Q: The target is a NUDIX domain-containing protein from Bacteroidota, with this sequence: MFNFNIRVYGILRDSNNRVLVSDEFIRGEYYTKFPGGGLEFGEGTRDCLAREFMEETGLAVTIGDHIYTTDIFQLSAFNKEHQIISIYYFVHAAEPVALETKTKIFDFLPEQVADKTAQCEVFRWIEWDDLTVETVSLPLDKIVVNILKDKPGDIPHDNTMLVRSFQ

The starting minibinder is: MIYLAPQYRSEDYDFQWFDDGVVEVFKWTGSIYEPVAEREAESFEEFREVAKEYLEENGADPDKLDL

The predicted pose of the binder on its target:
């Protein structure tokens, strides 16, 4: 059965001009991606991204300006009957950002990647000047990198205020 | 977590690689992308080469592979 799956991702750029990425090992392959995840029924996209950041990083974040919504035909890696729409926002966290990060790309212990069925993730900062389409693995993230390098600005939003305004 | 199929696009063609190793080849019909072929790849590097080979076999420019 053909379905759409909505995913939401975040660009967290700190005051030192670094951008947060996730290095992942999945099914024997290495990927560098922006953090985020799947939209669940009953939540808005900004609330989804805040929840995913809390779940993955432990960071309480606020969501800023929208960057990009998928405008190409993109399928799920797991199901060719599932079409993906990904939505990207800027993200803000209180500094100093309380998150354990690595400095080396794909800095996994050998036991973490010993088995192709293993799945693991570490976080890393990329200096803004080092961020290129080559530093991320998947097509929608590459589109976003091009947008960011052309439009690096951002304005924080309070998406919970929009919800409260309708009460 | 990875939910997106790795993807390449060129002109009317769209290549997406699935977790079982299948590469689906889609062609733009003027309104939608429809599947036209299947190939296989075991790595990112092989996926890119498979896409380039398909473009050559079908008279398209293999050097115009995007994403």
């Amino acid at each position: 059965m053909f379905n759409f799956n909505i995913r939401v991702y975040g660009i967290l750029r700190d005051s030192n001009n670094r951008v947060l990425v996730s290095d992942e090992f999945i099914r024997g392959e290495y990927y560098t991606k922006f953090p985020g995840g799947g939209l669940e029924f009953g939540e808005g996209t900004r609330d989804c991204l805040a929840r995913e950041f809390m779940e993955e990083t432990g960071l309480a974040v606020t969501i800023g300006d929208h960057i990009y919504t998928t405008d190409i035909f993109q399928l799920s890696a797991f199901n060719k009957e599932h079409q993906i729409i990904s939505i990207y926002y800027f993200v803000h966290a209180a500094e100093p950002v309380a998150l354990e990060t690595k400095t080396k790309i794909f800095d996994f212990l050998p036991e973490q990647v010993a088995d192709k069925t293993a799945q693991c993730e570490v976080f890393r900062w990329i200096e803004w000047d080092d961020l290129t389409v080559e530093t991320v693995s998947l097509p929608l993230d590459k589109i976003v990198v091009n947008i960011l390098k052309d439009k690096p600005g951002d304005i924080p939003h309070d998406n919970t205020m929009l919800v409260r305004s309708f009460q | 977590m990875i939910y997106l199929a790795p993807q390449y696009r060129s002109e009317d063609y769209d290549f997406q690689w699935f977790d079982d190793g299948v590469v689906e080849v889609f062609k733009w019909t003027g309104s939608i992308y429809e599947p036209v072929a299947e190939r296989e790849a075991e790595s990112f590097e092989e996926f890119r080469e498979v896409a380039k080979e398909y473009l050559e076999e079908n008279g398209a420019d293999p050097d115009k592979l995007d994403l």

A: Every structure and binding effect discussed here is computed, and none comes from a measurement.

Q: Binder A5 packs against target A77, and its backbone hydrogen-bonds to Q74 and L75. Does the A5M variant bind more tightly than the starting design?

A: No, it is predicted to bind far less tightly, and no reliable pose emerges. With the two backbones so close, there is probably no room for methionine.

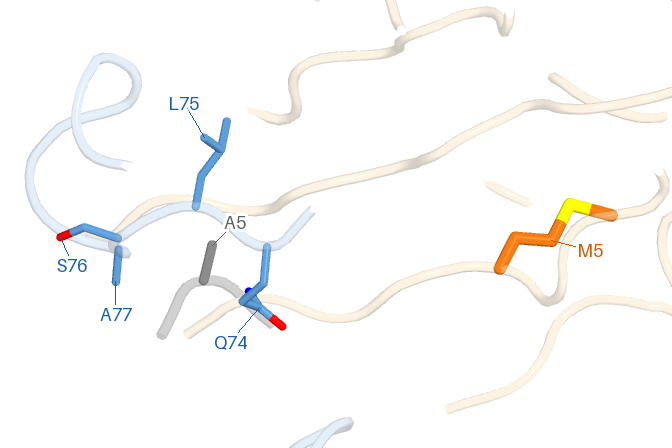
A5M overlaid on the earlier pose, with the old side chain gray, the new one orange and target Q74, L75, S76 and A77 blue. In every panel, a dashed line is a polar contact in that particular model; the text follows the consensus of the predictions, so the two can differ.

Q: W17, on the binder's second strand, rests against target E29. Does binding get worse or better with W17I?

A: Worse, most likely. The variant's placement is uncertain, but isoleucine may be too small to cover the surface that the broad tryptophan ring does.

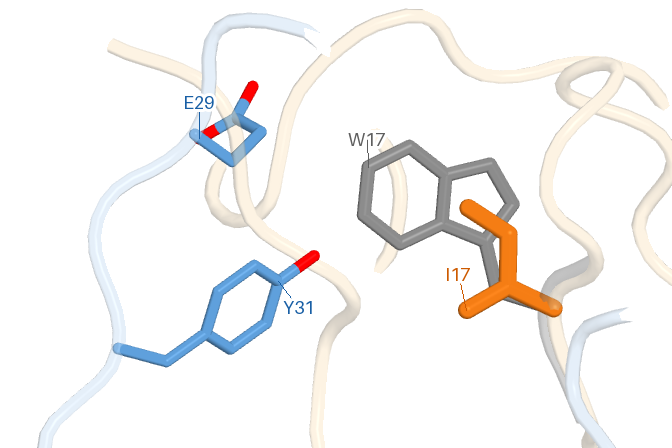
W17I overlaid on the earlier pose, near target E29 and Y31.

Q: Binder Q16 lies against target Q74 and L75, hydrogen-bonding to Q74 and the backbone of F73 and L75. Is Q16L likely to gain or lose affinity?

A: It is likely to lose affinity, and it has no dependable pose. Leucine's side chain cannot form hydrogen bonds, so it would presumably leave those target backbone groups without a partner.

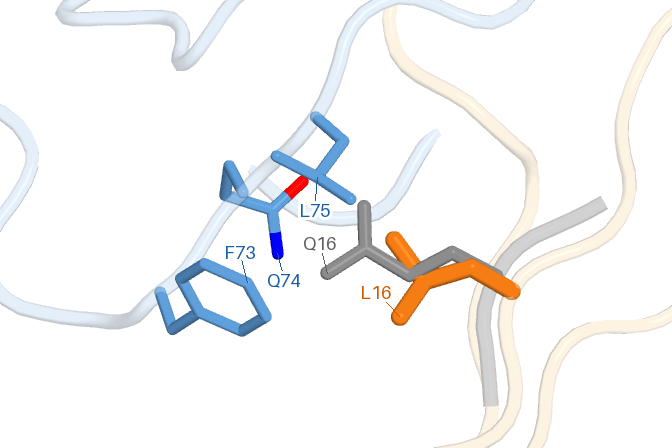
Q16L beside target F73, Q74 and L75.

Q: Back at binder A5, which sits against target Q74, L75 and A77, does A5R improve binding?

A: No, it makes predicted binding far worse, with no convincing pose. Since methionine and arginine both fare badly, size looks more important than charge here.

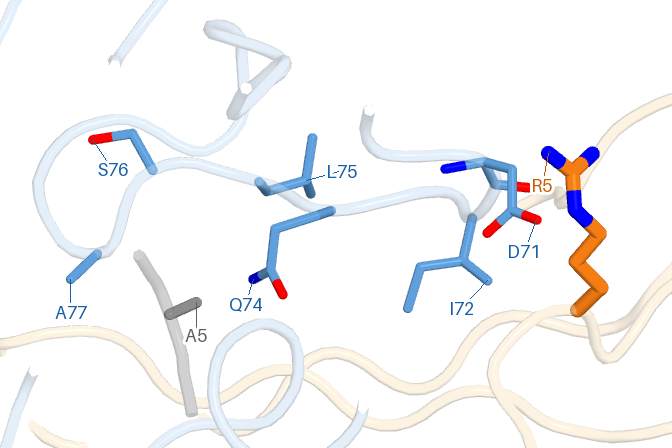
A5R overlaid on the earlier pose, near target D71, I72, Q74, L75 and A77.

Q: S43, in a binder loop, only grazes target E29. How does S43E affect the thermodynamic favourability of binding?

A: It is essentially unaffected in the prediction, so serine stays. The glutamate finds no lasting partner, which may explain this. Elsewhere, binder Y3 gains contact with target L138, while binder F44 loses target Y31.

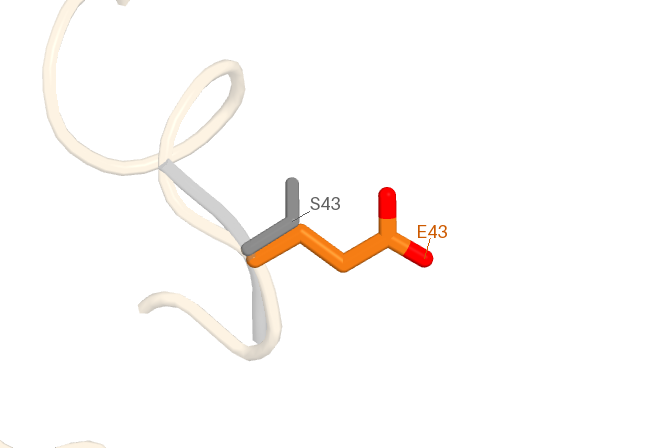
S43E, with the old binder overlaid on the new pose and no target residue close enough to draw.

Q: Binder loop residue L4 nestles against target Q74, I84 and L140. Does L4H leave binding unchanged?

A: Yes, predicted binding is about the same, and leucine stays. Histidine keeps those contacts, adds target L138 and P139, and hydrogen-bonds to the L140 backbone. The cost of burying a polar ring may cancel those gains.

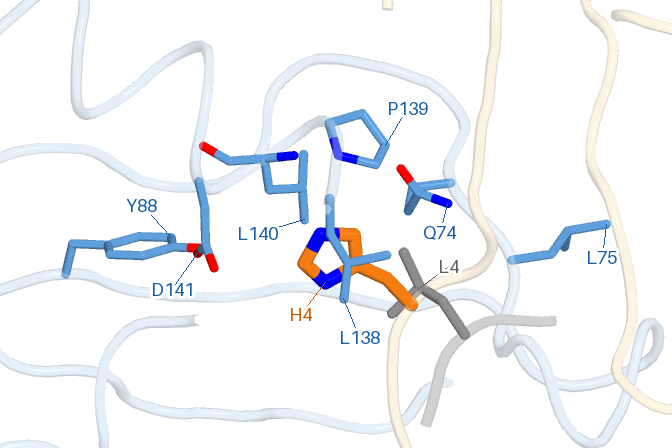
L4H among target Q74, L138, P139 and L140.

Q: In the same loop, binder P6 touches target L138. Does the P6N variant bind more tightly than the best design so far?

A: No, far less tightly according to the prediction, and its placement is unresolved. Proline restricts the backbone, so it may hold this loop in shape for the neighbouring hydrogen bonds, as well as offering the target leucine a nonpolar surface.

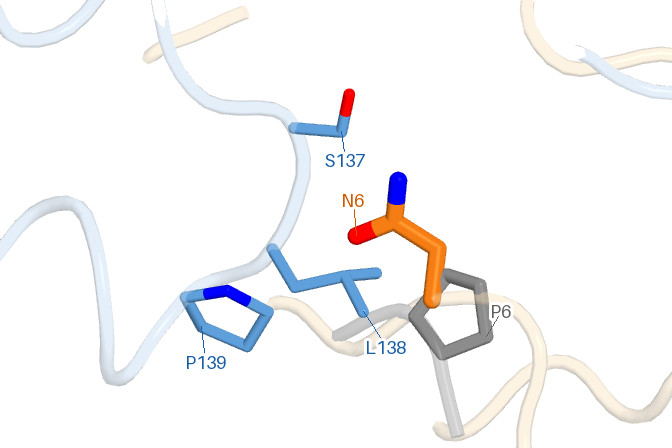
P6N overlaid on the earlier pose, near target S137, L138 and P139.

Q: F26, on the binder's third strand, presses against target F73 and L75. Does binding get worse or better with F26R?

A: Much worse, most likely. No trustworthy pose emerges, but a charged side chain is plausibly a poor replacement for an aromatic ring on this hydrophobic patch.

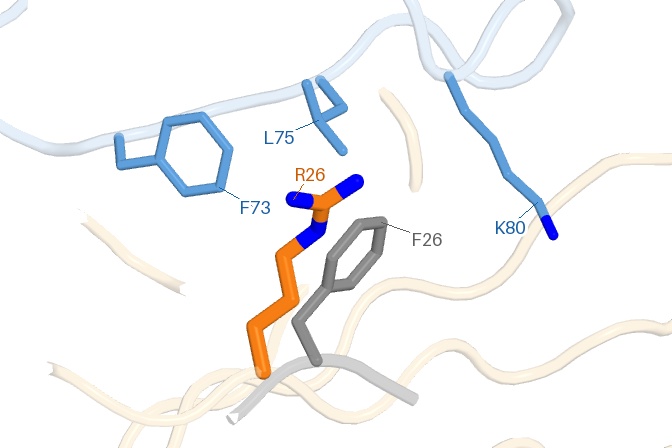
F26R near target F73, L75 and K80.

Q: Binder Y3 contacts target R7 and F78, with backbone hydrogen bonds to S76 and A77, while binder Q16 bonds to target F73, Q74 and L75. Is Y3L/Q16L likely to gain or lose affinity?

A: It is likely to lose affinity, and the complex is poorly defined. Q16L is already unfavourable alone, so the pair says little about Y3L itself.

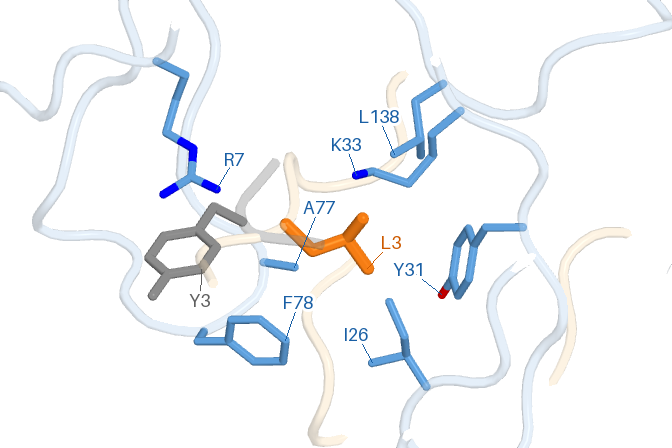
Y3L among target R7, I26, Y31, A77 and F78.

Q: Binder loop residue D19 forms a salt bridge with target R27, touches F78 and shares a backbone hydrogen bond with A77. Does D19V improve binding?

A: No, it is predicted to make binding worse, leaving no clear pose. Valine gives up the charge pairing and probably reaches too little surface to compensate.

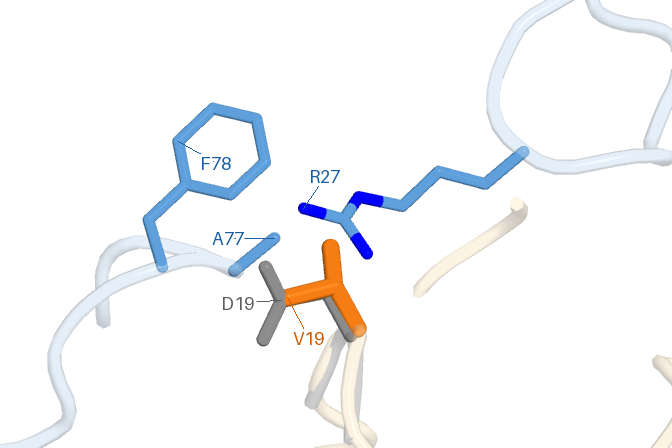
D19V overlaid on the earlier pose, near target R27, A77 and F78.

Q: L67, at the binder's C-terminus, touches target P139. How does L67F affect the thermodynamic favourability of binding?

A: It goes up in the prediction, making this the best design so far. Phenylalanine keeps target P139 and also reaches I72, I143 and I155, apparently filling a hydrophobic hollow more completely. The gain comes despite binder Q16 losing its hydrogen bond to target Q74.

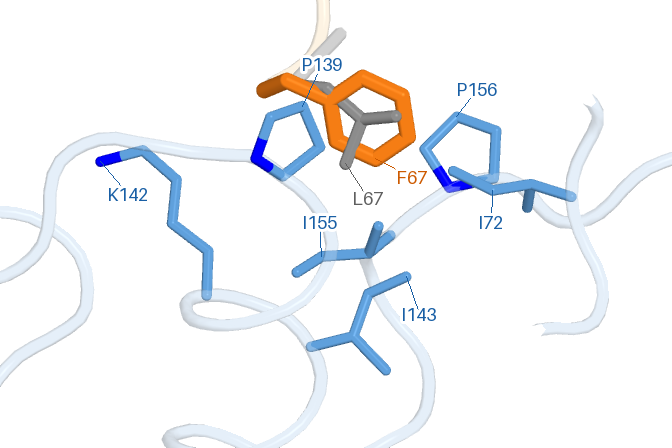
L67F among target I72, P139, I143 and I155.

Q: With L67F in place, consider binder D19 again, with its salt bridge to target R27 and contacts with A77 and F78. Does D19F leave binding unchanged?

A: No, predicted binding goes up, and D19F is carried forward too. The new residue packs against target I26, R27, A77 and F78, while its backbone hydrogen-bonds to R27 and A77. Binder Q16 also regains its bond to target Q74. Unlike valine, the ring seems to bury enough surface to outweigh the lost salt bridge.

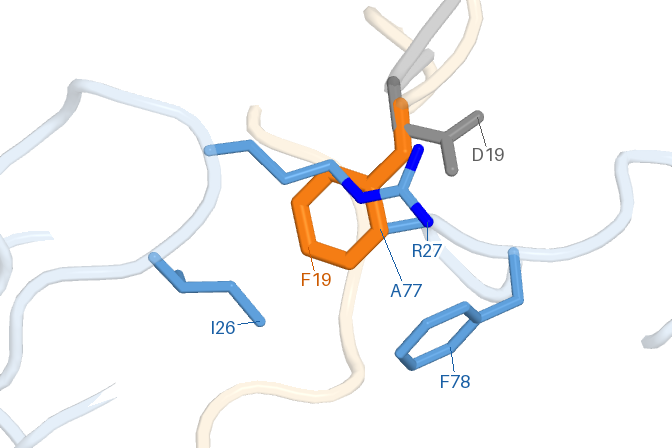
D19F beside target I26, R27, A77 and F78.

Q: Binder L4 still sits against target Q74, I84 and L140. Does the L4R variant bind more tightly than the best design so far?

A: No, it is expected to bind far less tightly, and it cannot be placed reliably. Histidine is tolerated here, so the trouble may be arginine's length or positive charge rather than polarity as such.

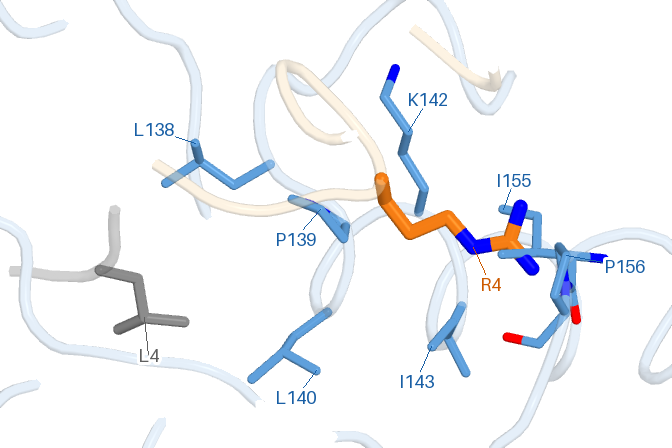
L4R overlaid on the earlier pose, near target L138, P139, L140 and K142.

Q: W28, on the binder's third strand, touches S165 near the target's C-terminus. Does binding get worse or better with W28V?

A: Worse, most likely. Valine makes no consistent target contact, although binder E24 gains packing against target K80. Tryptophan may supply reach or support the binder's own sheet, but the contacts do not settle which.

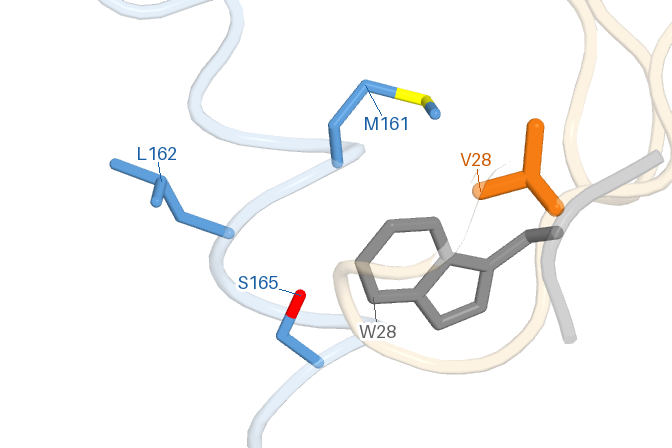
W28V near target M161, L162 and S165.

Q: Binder loop residue D66 has no stable contact with the target. Is D66Y likely to gain or lose affinity?

A: Likely neither; affinity probably holds, and aspartate stays. Tyrosine reaches target P156 and binder F44 picks up target E29, but these contacts may be too peripheral to matter.

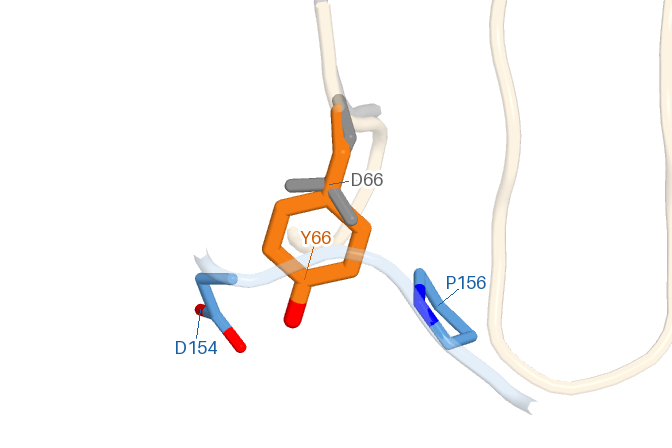
D66Y near target D154 and P156.

Q: Binder I2 lies against target I26, Y31 and L138, with a backbone hydrogen bond to target E24, while binder L4 touches target Q74, I84 and L140. Does I2N/L4E improve binding?

A: Yes, predicted binding improves, and both substitutions are kept. Binder E4 forms salt bridges with target R7 and K33 and hydrogen bonds with Y9 and S86, while still touching Q74 and I84. Binder N2 hydrogen-bonds to target N5 and S76 and, through its backbone, R7.

Between them, binder Y3 trades target R7 for packing against I26 and Y31 and a hydrogen bond to target E24. Binder Q16 loses its bond to target Q74. The loop appears to engage a polar, positively charged pocket, which would also fit the L4R result, though neither substitution can be credited alone.

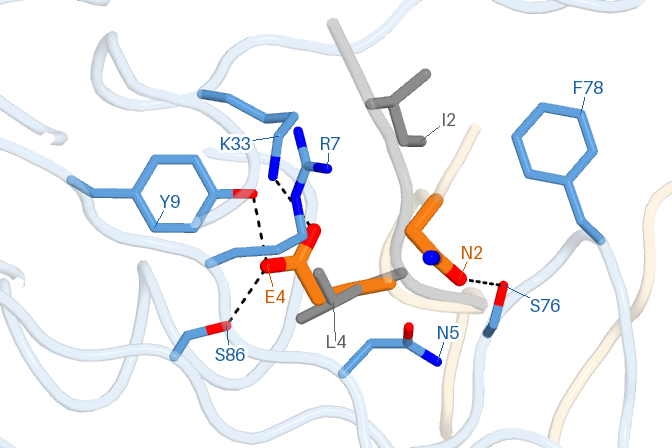
I2N/L4E among target N5, R7, Y9, K33, S76 and S86.

Q: Which design is best overall?

A: The one carrying I2N/L4E/D19F/L67F, which has a confidently modelled interface and is predicted to bind far better than the start. Its sequence is: MNYEAPQYRSEDYDFQWFFDGVVEVFKWTGSIYEPVAEREAESFEEFREVAKEYLEENGADPDKLDF

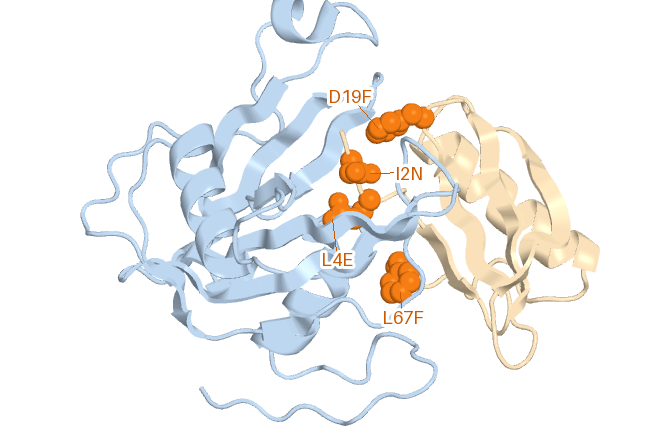
The whole final complex, with the target pale blue, the binder pale orange and the side chains that differ from the start as orange spheres.

Q: What does this target want from a binder?

A: The predictions favour a close fit along target residues F73 to A77, with a small alanine at binder position 5, proline at 6 and a hydrogen-bonding glutamine at 16. Around that core they favour aromatic rings: binder F26 on target F73 and L75, binder F19 by target I26, R27 and F78, and binder F67 among target I72, P139, I143 and I155. They also favour binder N2 and E4 as a pair, with the glutamate facing target R7 and K33.

They argue against long side chains at binder position 5, asparagine at 6, leucine at 16, arginine at 4 or 26, and small branched residues at 19 or in place of W17 and W28. Extra contacts alone, as with L4H or D66Y, bring no clear predicted gain.